# Design review: a nanobody against bacterial dihydrofolate reductase

Target, dihydrofolate reductase: MKAIVCADINWGIGKGTGMLFHIPADLKFFKEKTMGSTVIMGRTTFLSLPGQKALPGRKNIVLTRDENWSVENVTVCHGIDGLADIIENGENVFLMGGEAVYNELIDSCDEAYVTRVNADGKAEKFFPDLDRRAGWKLVERSAAQESNGYVFTFDRYVKK

Starting nanobody, numbered sequentially: QVQLQESGGGLVQAGGSLRLSCAASGNTDLLYLMGWYRQAPGKEREFVAGITIVDDIYYADSVKGRFTISRDNAKNTVYLQMNSLKPEDTAVYYCAVRESYTYGGAAKLLYWGQGTQVTVSS

A model of the two together, with the target as the first chain:
């Protein structure tokens, strides 16, 4: 399983009810990486999608403890035990957040695509610090890029 | 601040077509999603269609195959082509825009137009 995330210099991903960053190049990267694949997210992240509808062209899995929650065209899982079969039967599986889902499942990932934004977004929600997490190593970093006034890199981490 | 100008509503017979337009102005550099919601009398506002800045397209099940959303980036304008209209499509149609698309837990922000009436007679 692969994580995909946009994080600031402090591994921040969100603040209150507002977005941390708007980076069109990162949205394009996210689409290109995840199109035709399986995506796993928390219920709060799903409800932030346009019209509360599944991401098009991707198999959507929502991890929630709410046993009565269902949505058309969405696979609902109530625990990590239900994910093992999905991961084994799928070629590409991406974990797309939020904070609680990243924290619960990061150790089930073997790879992470991290868009690192060279800014302090003063976040209240965080992705695990892979530079300090045992077993994780930065293996690729793109040239610095700019979009919408933000400087960032596309980083790839692997779990060894 | 984003301002939205809707147009294209009106009266049409069942089976007919209408094309709605919504032009966005103001601070439009931050728009992720442009789309349409509708509200029939006595009902809650419901999602109809949306298109993101990366051309992900979303439709409500009730309109899929009959409605087509598109955008013109140069004009910051979104269009809704409504074909094979039915009396149950009668509603006020609202243009809506959102500043953020998140895959990490950020909140939703929506700006609304004033609405345009669509009436489909049987």
């Amino acid at each position: 399983m692969k994580a995909i995330v946009c994080a600031d210099i402090n591994w921040g991903i969100g603040k209150g009810t507002g977005m941390l960053f708007h980076i069109p190049a990162d949205l394009k990267f996210f689409k290109e990486k995840t199109m035709g694949s399986t995506v796993i997210m928390g219920r709060t992240t799903f409800l932030s999608l346009p019209g509360q509808k599944a991401l098009p062209g991707r198999k959507n899995i929502v991890l929630t403890r709410d046993e009565n929650w269902s949505v058309e065209n969405v696979t609902v899982c109530h625990g990590i035990d239900g994910l093992a079969d999905i991961i084994e039967n799928g070629e590409n599986v991406f974990l797309m957040g939020g904070e609680a889902v990243y924290n619960e499942l990061i150790d089930s990932c073997d790879e992470a695509y991290v868009t690192r934004v060279n800014a302090d977004g003063k976040a209240e929600k965080f992705f695990p610090d892979l530079d300090r997490r045992a077993g994780w190593k930065l293996v690729e970093r793109s040239a610095a890029q700019e979009s919408n006034g933000y400087v960032f890199t596309f980083d790839r981490y692997v779990k060894k | 601040q984003v301002q939205l100008q809707e147009s294209g509503g009106g009266l049409v017979q069942a089976g007919g077509s209408l094309r709605l337009s919504c032009a966005a102005s103001g601070n439009t550099d931050l728009l992720y999603l442009m789309g349409w919601y509708r509200q029939a009398p006595g009902k809650e506002r419901e999602f109809v269609a949306g298109i993101t800045i990366v051309d992900d397209i979303y439709y409500a099940d009730s309109v899929k195959g009959r409605f087509t959303i598109s955008r013109d980036n140069a004009k910051n304008t979104v269009y809704l082509q409504m074909n094979s209209l039915k009396p149950e499509d009668t509603a006020v149609y609202y243009c809506a825009v959102r500043e953020s698309y998140t895959y990490g837990g950020a909140a939703k922000l929506l700006y609304w137009g004033q609405g345009t009436q669509v009436t489909v007679s049987s």

All structures here are modeled, so every effect on binding is a prediction, not a measurement.

1. The first candidate makes Y59R and Y103S in the starting nanobody. Binder Tyr59 only grazes target Lys53, while Tyr103, in CDR3, packs against target Ile4, Val5, Cys6, Asp26, Phe30 and Met96 and hydrogen-bonds to Asp26. Predicted binding is far weaker, and no reliable pose emerges. Losing the enclosed ring is a likely cause, though Y59R may contribute.

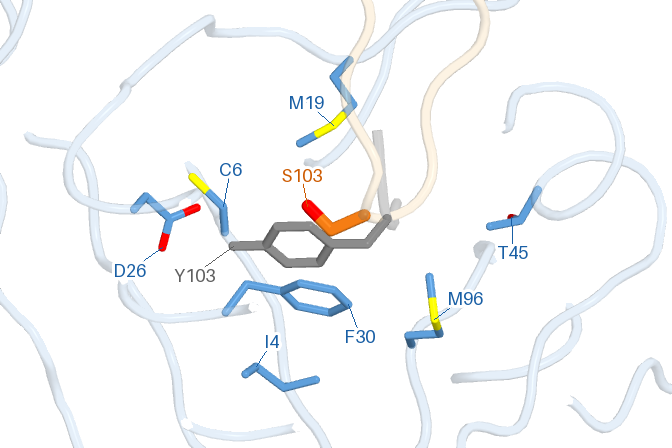
Y103S near target Cys6, Asp26, Phe30 and Met96, with the old side chain gray, the new one orange and target residues blue. Only one of the repeated predictions is pictured each time, with dashes for its possible hydrogen bonds; some don't hold up in repeat predictions, and the text doesn't count them.

2. D29N and S100A change a CDR1 aspartate that brushes target His22 and a CDR3 serine resting on target Met19. Predicted binding is about the same, and the starting design remains the incumbent. Neither new residue holds a steady contact, and binder Tyr103 loses its packing on target Ile4 and Asp26. The two original side chains appear to add little.

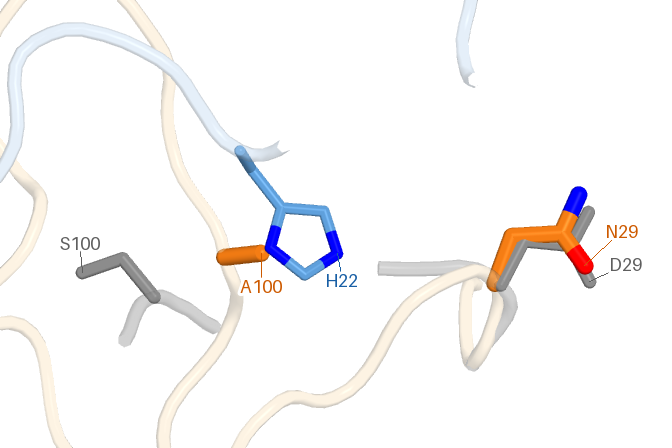
D29N and S100A with target His22, the old binder overlaid on the new pose.

3. L30S replaces a leucine lying against target His22, and G104N adds a side chain where glycine only skims target Ile13, Met96, Gly98 and Tyr102. The pair is computed to be favorable and becomes the incumbent. Binder Ser30 still meets His22, while Asn104 hydrogen-bonds to target Tyr102 and the backbone of target Cys6. Binder Tyr101 and Ala106 also gain packing on target Met19 and Thr17, respectively. The amide plausibly satisfies polar groups that glycine cannot reach, but neither mutation is tested alone.

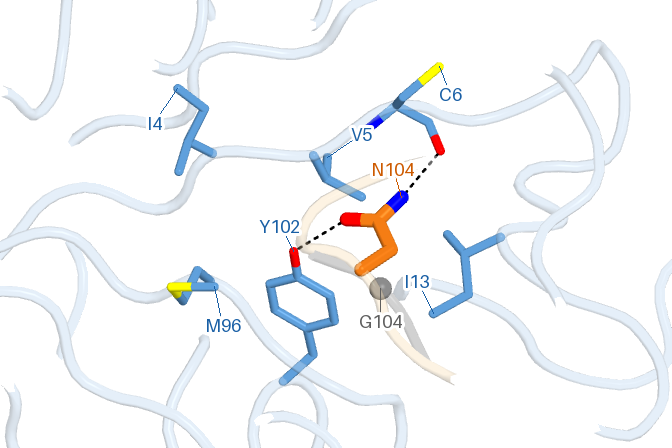
G104N among target Cys6, Ile13, Met96 and Tyr102.

4. Y58H alters a CDR2 ring that sits on target Pro50, Lys53 and Pro56, and G105N replaces a glycine whose backbone hydrogen-bonds to target Ser48. Together they are predicted to destabilize the complex greatly. The binder cannot be placed with confidence. Histidine may suit the nonpolar prolines poorly, or asparagine may crowd the loop.

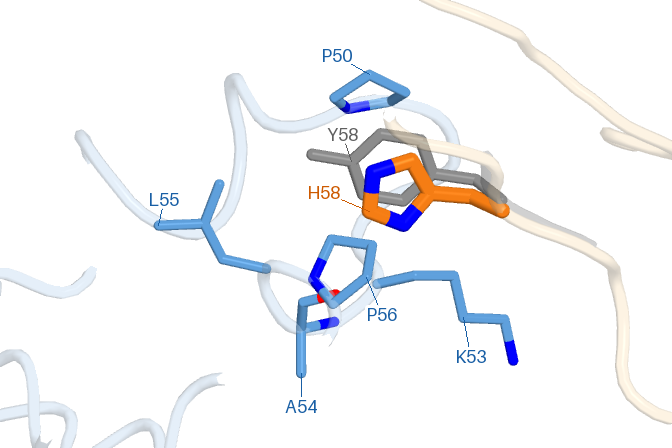
Y58H, overlaid on the earlier pose, beside target Pro50, Lys53 and Pro56.

5. T102I and A106H change CDR3 residues that touch the target at Met19 and at Thr17 and Gly18, respectively. Predicted binding is essentially unchanged, so the incumbent stays. Binder Ile102 reaches target Phe30 and Met96, and His106 hydrogen-bonds to target Lys125, but the backbone hydrogen bond between binder Ala107 and target Thr17 disappears. The gains and the loss may cancel.

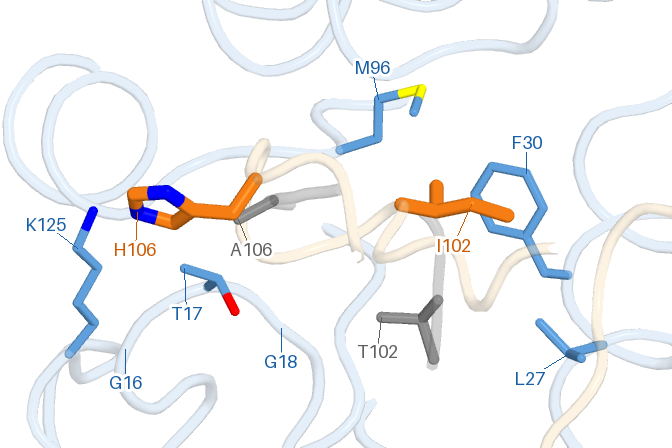
T102I and A106H with target Thr17, Phe30, Met96 and Lys125.

6. Y103W enlarges the ring that hydrogen-bonds to target Asp26 beside Phe30 and Met96. A107G trims an alanine that touches target Ser48 and pairs its backbone with target Thr17. The candidate is computed to be highly unfavorable and has no dependable pose. Tryptophan may not fit the pocket, and glycine may loosen the loop.

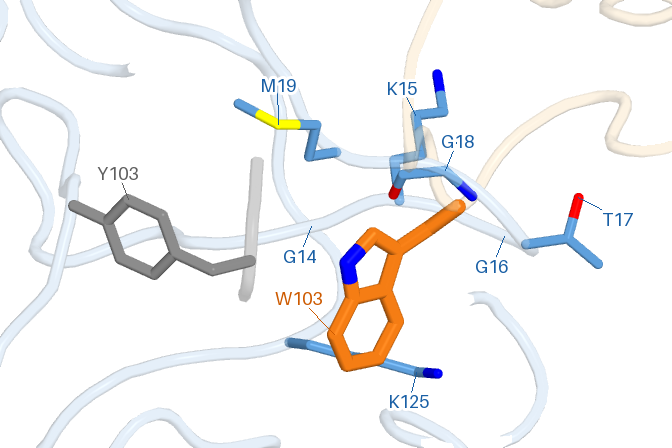
Y103W, overlaid on the earlier pose, with target Thr17, Gly18, Met19 and Lys125.

7. Y32R puts a charge where a CDR1 tyrosine covers target Leu27, and A106Y enlarges the alanine against target Thr17 and Gly18. Predicted binding is much weaker. With no trustworthy pose, the cause is uncertain: arginine is a poor partner for leucine, and tyrosine may be too bulky beside the target loop.

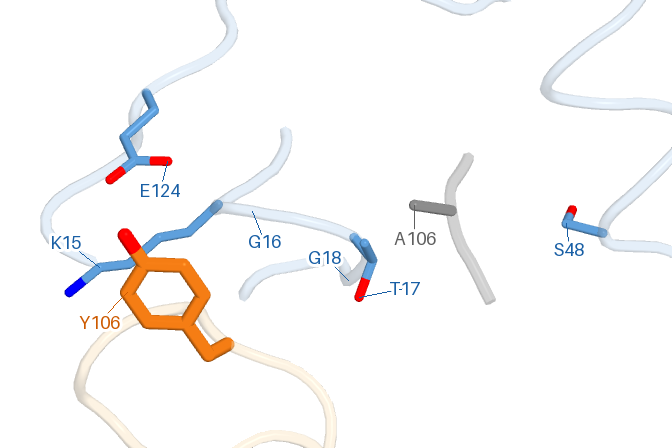
A106Y, overlaid on the earlier pose, near target Thr17, Gly18 and Ser48.

8. Y32F removes the hydroxyl from the ring on target Leu27, while N104K replaces the amide bonded to target Cys6 and Tyr102. The mutations are predicted to destabilize the complex severely, leaving no credible pose. Since phenylalanine keeps the ring, burying a lysine charge seems the likelier problem, although the two effects are not separated.

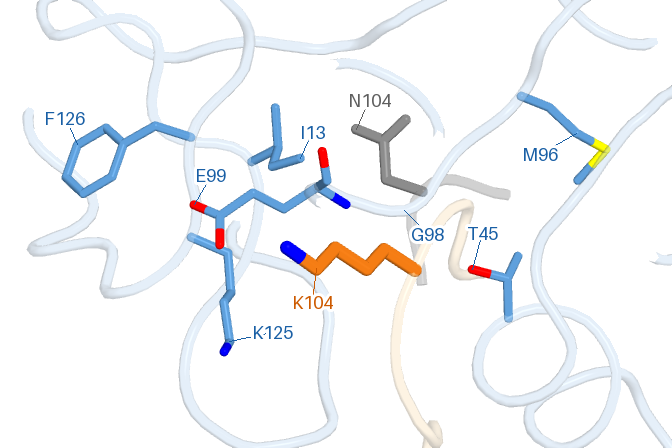
N104K among target Ile13, Thr45, Met96 and Gly98.

9. Y101S and T102G shrink neighboring CDR3 residues that both lean on target Met19. Predicted binding is stronger, and both mutations carry forward. Binder Ser101 only grazes target Leu27, while the Gly102 backbone hydrogen-bonds to target Ser48. Binder Tyr103 loses contact with target Ile4 and Val5, as does binder Ala106 with target Thr17. With less packing overall, the gain may come from the new hydrogen bond or a less strained loop.

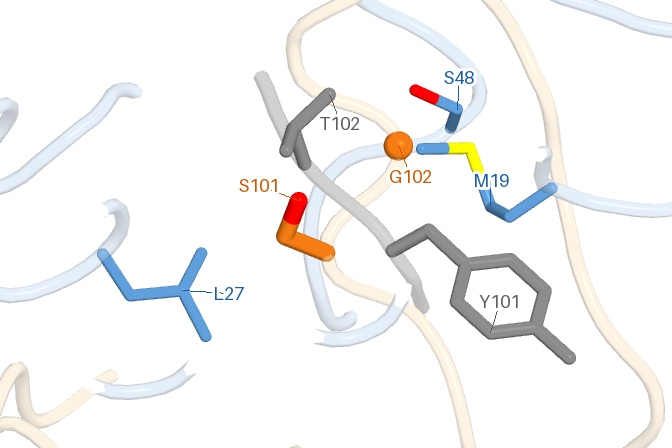
Y101S and T102G with target Met19, Leu27 and Ser48, the old binder overlaid on the new pose.

10. L33W enlarges a leucine on target Pro50. D56Y replaces a CDR2 aspartate that touches target Pro56 and forms salt bridges with target Lys31 and Arg58. The result is computed to be strongly unfavorable, and the model finds no convincing placement. Tyrosine cannot replace those charge pairs, which probably matters, and tryptophan may add a clash.

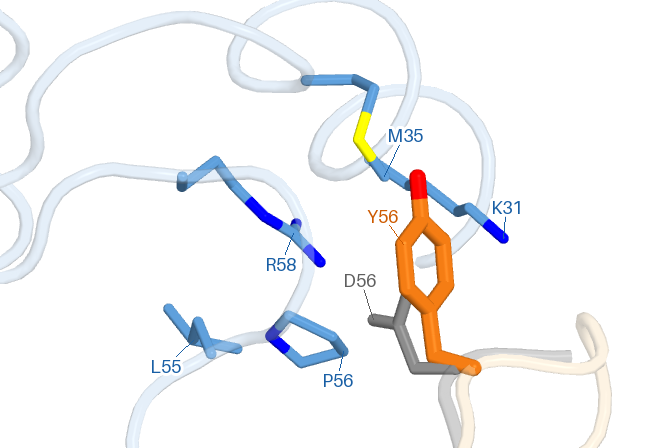
D56Y, overlaid on the earlier pose, near target Lys31, Pro56 and Arg58.

11. Y32A strips the ring from against target Leu27, and Y103L replaces the tyrosine now lying on target Leu27 and Phe30 and hydrogen-bonding to Asp26. Predicted binding is far weaker, with no reliable pose. Losing aromatic packing at both sites, along with the hydrogen bond, is a reasonable explanation.

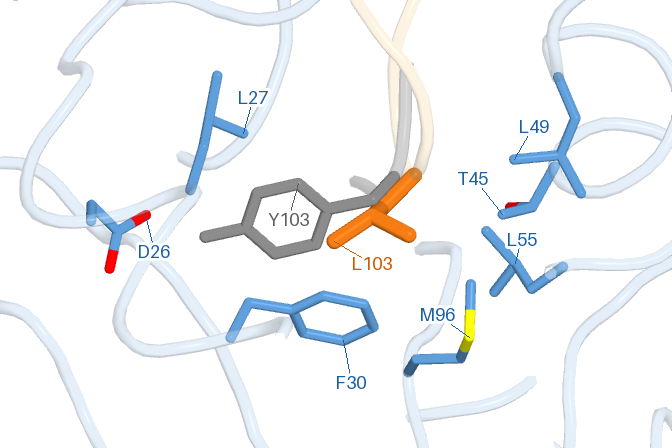
Y103L among target Asp26, Leu27, Phe30 and Met96.

12. L31I reshapes a leucine that scarcely reaches target His22. N104F replaces the asparagine that bonds to the backbone of target Cys6 and touches target Ile13. The pair is computed to be roughly neutral and is not kept. Binder Phe104 packs against target Met19, Thr45 and Met96, while framework Phe47 loses contact with target Pro50. Nonpolar packing seems able to make up for the lost hydrogen bond.

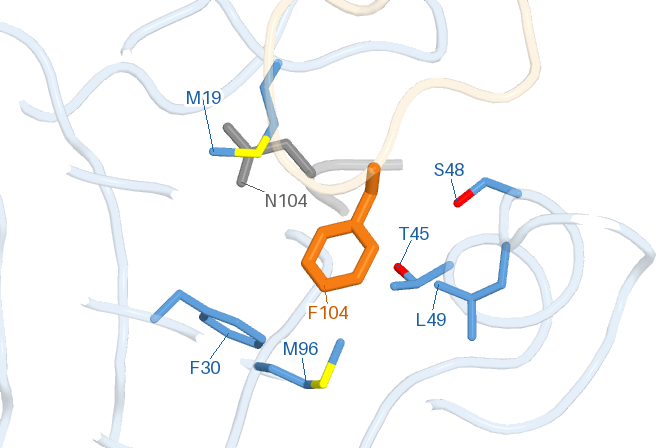
N104F with target Met19, Thr45 and Met96, the old binder overlaid on the new pose.

13. L31I, at the fringe of target His22, now comes with Y58F, which takes the hydroxyl off the ring covering target Pro50, Lys53, Leu55 and Pro56. This candidate is predicted to stabilize the complex and becomes the incumbent. Both positions keep their contacts, and binder Ser30 eases away from His22, so the contacts do not explain the gain. A less polar ring may suit this largely nonpolar patch, but L31I could share the credit.

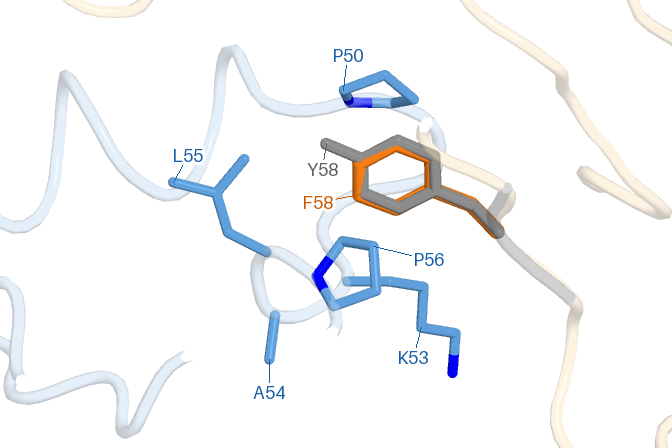
Y58F against target Pro50, Lys53, Leu55 and Pro56.

14. I57T changes a CDR2 isoleucine that skims target Pro56, and A107S changes the alanine whose backbone pairs with target Thr17. Predicted binding is weaker. Binder Thr57 remains marginal, Ser107 makes no lasting contact, and Tyr103 loses its packing on target Met19. The missing backbone hydrogen bond is a plausible cause, though I57T may also cost something.

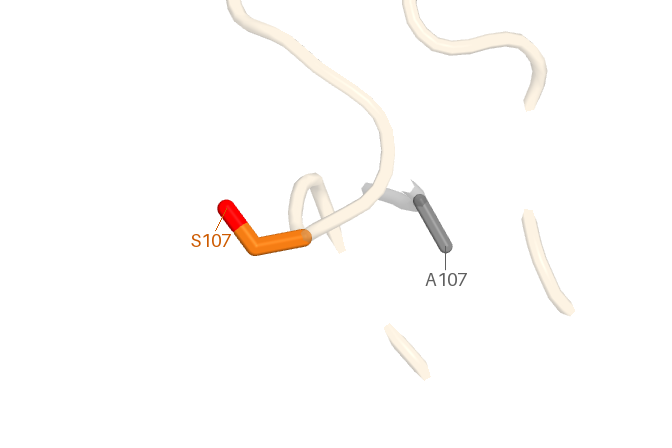
A107S, with the old binder overlaid on the new pose and no target residue close enough to draw.

15. I57T, at the edge of target Pro56, is paired with G105S, at a glycine lightly touching target Thr45 and Ser48. The combination is computed to be unfavorable. The backbone of binder Ser105 gains a hydrogen bond to Ser48, so the contacts offer no explanation. Either the loop prefers glycine or I57T, shared with the previous candidate, carries its own penalty.

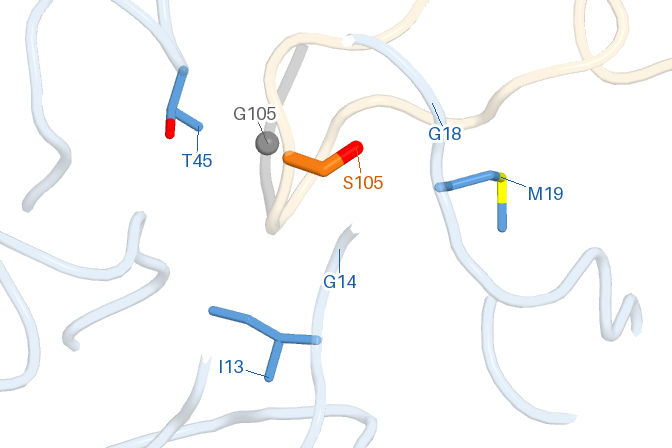
G105S near target Gly18, Met19 and Thr45.

16. S30L restores leucine where serine now only brushes target His22, and F58V shrinks the ring on target Pro50, Lys53, Leu55 and Pro56. Predicted binding is much weaker. Binder Leu30 packs on His22 and Asn104 gains contact with target Met19, but Val58 no longer reaches Leu55. Thinner coverage of that patch is a likely reason, though S30L also undoes part of an earlier favorable pair.

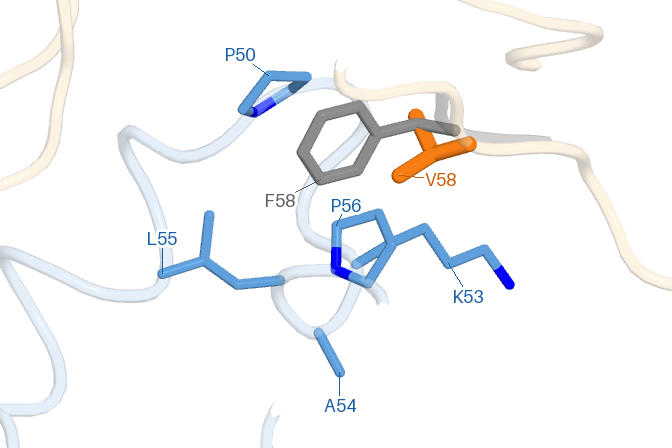
F58V beside target Pro50, Lys53, Leu55 and Pro56.

17. S100K puts lysine where serine grazes target Met19, and Y103F removes the hydroxyl from the ring packed on target Met19 and Phe30. The pair is predicted to destabilize the complex sharply. The pose shifts, and neither new residue holds a steady contact. The pocket may need the hydroxyl, or lysine may keep the loop from seating.

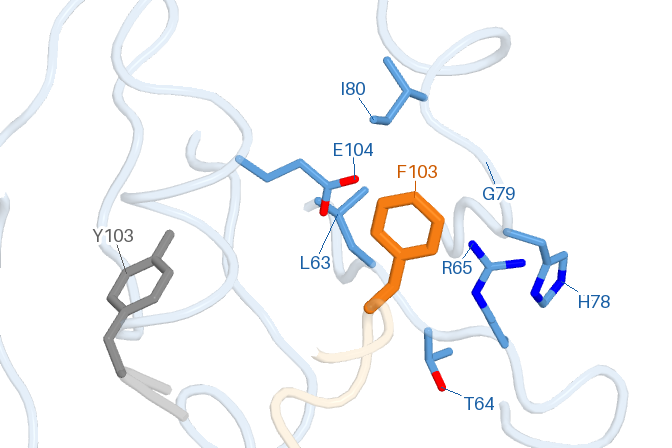
Y103F with target Leu63, Arg65, His78 and Ile80, the old binder overlaid on the new pose.

The best design overall is candidate 13: QVQLQESGGGLVQAGGSLRLSCAASGNTDSIYLMGWYRQAPGKEREFVAGITIVDDIFYADSVKGRFTISRDNAKNTVYLQMNSLKPEDTAVYYCAVRESSGYNGAAKLLYWGQGTQVTVSS

It carries L30S, L31I, Y58F, Y101S, T102G and G104N. Its interface is modeled with confidence, and its predicted binding is far stronger than that of the starting nanobody.

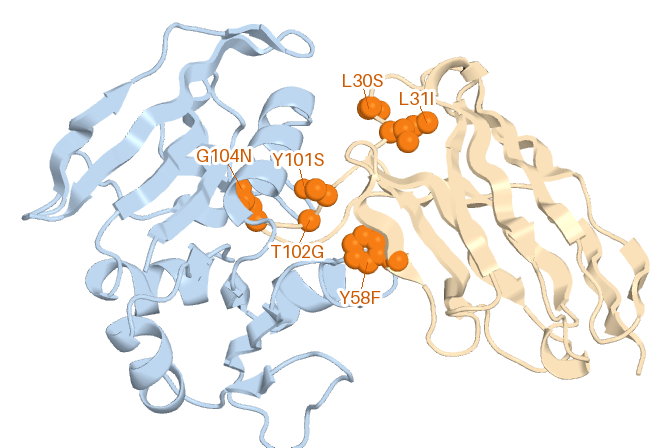
The final complex, with the target pale blue, the binder pale orange and the side chains that differ from the start as orange spheres.

In CDR3, the predictions favor tyrosine at 103, against target Met19 and Phe30. Every candidate replacing it is computed to be far worse, though each has a second mutation. Around it they favor small residues that leave the backbone free to hydrogen-bond: binder Gly102 to target Ser48, and binder Ala107 to target Thr17. Binder Arg98 also bonds to the Ser48 backbone. Position 104 accepts an uncharged amide or a phenyl ring.

Elsewhere, the predictions favor nonpolar cover edged by complementary charges. Binder Phe58, Leu33 and Phe47 cover the target loop around Pro50, while binder Tyr32, Ile53 and Val54 meet the target helix at Leu27. Binder Asp56 pairs with target Lys31 and Arg58, and binder Asp61 with target Lys53. On the evidence of paired mutations, the predictions argue against replacing Tyr32, Asp56 or Tyr103, shrinking the ring at 58, putting threonine at 57, enlarging Gly105, or placing lysine at 100 or 104.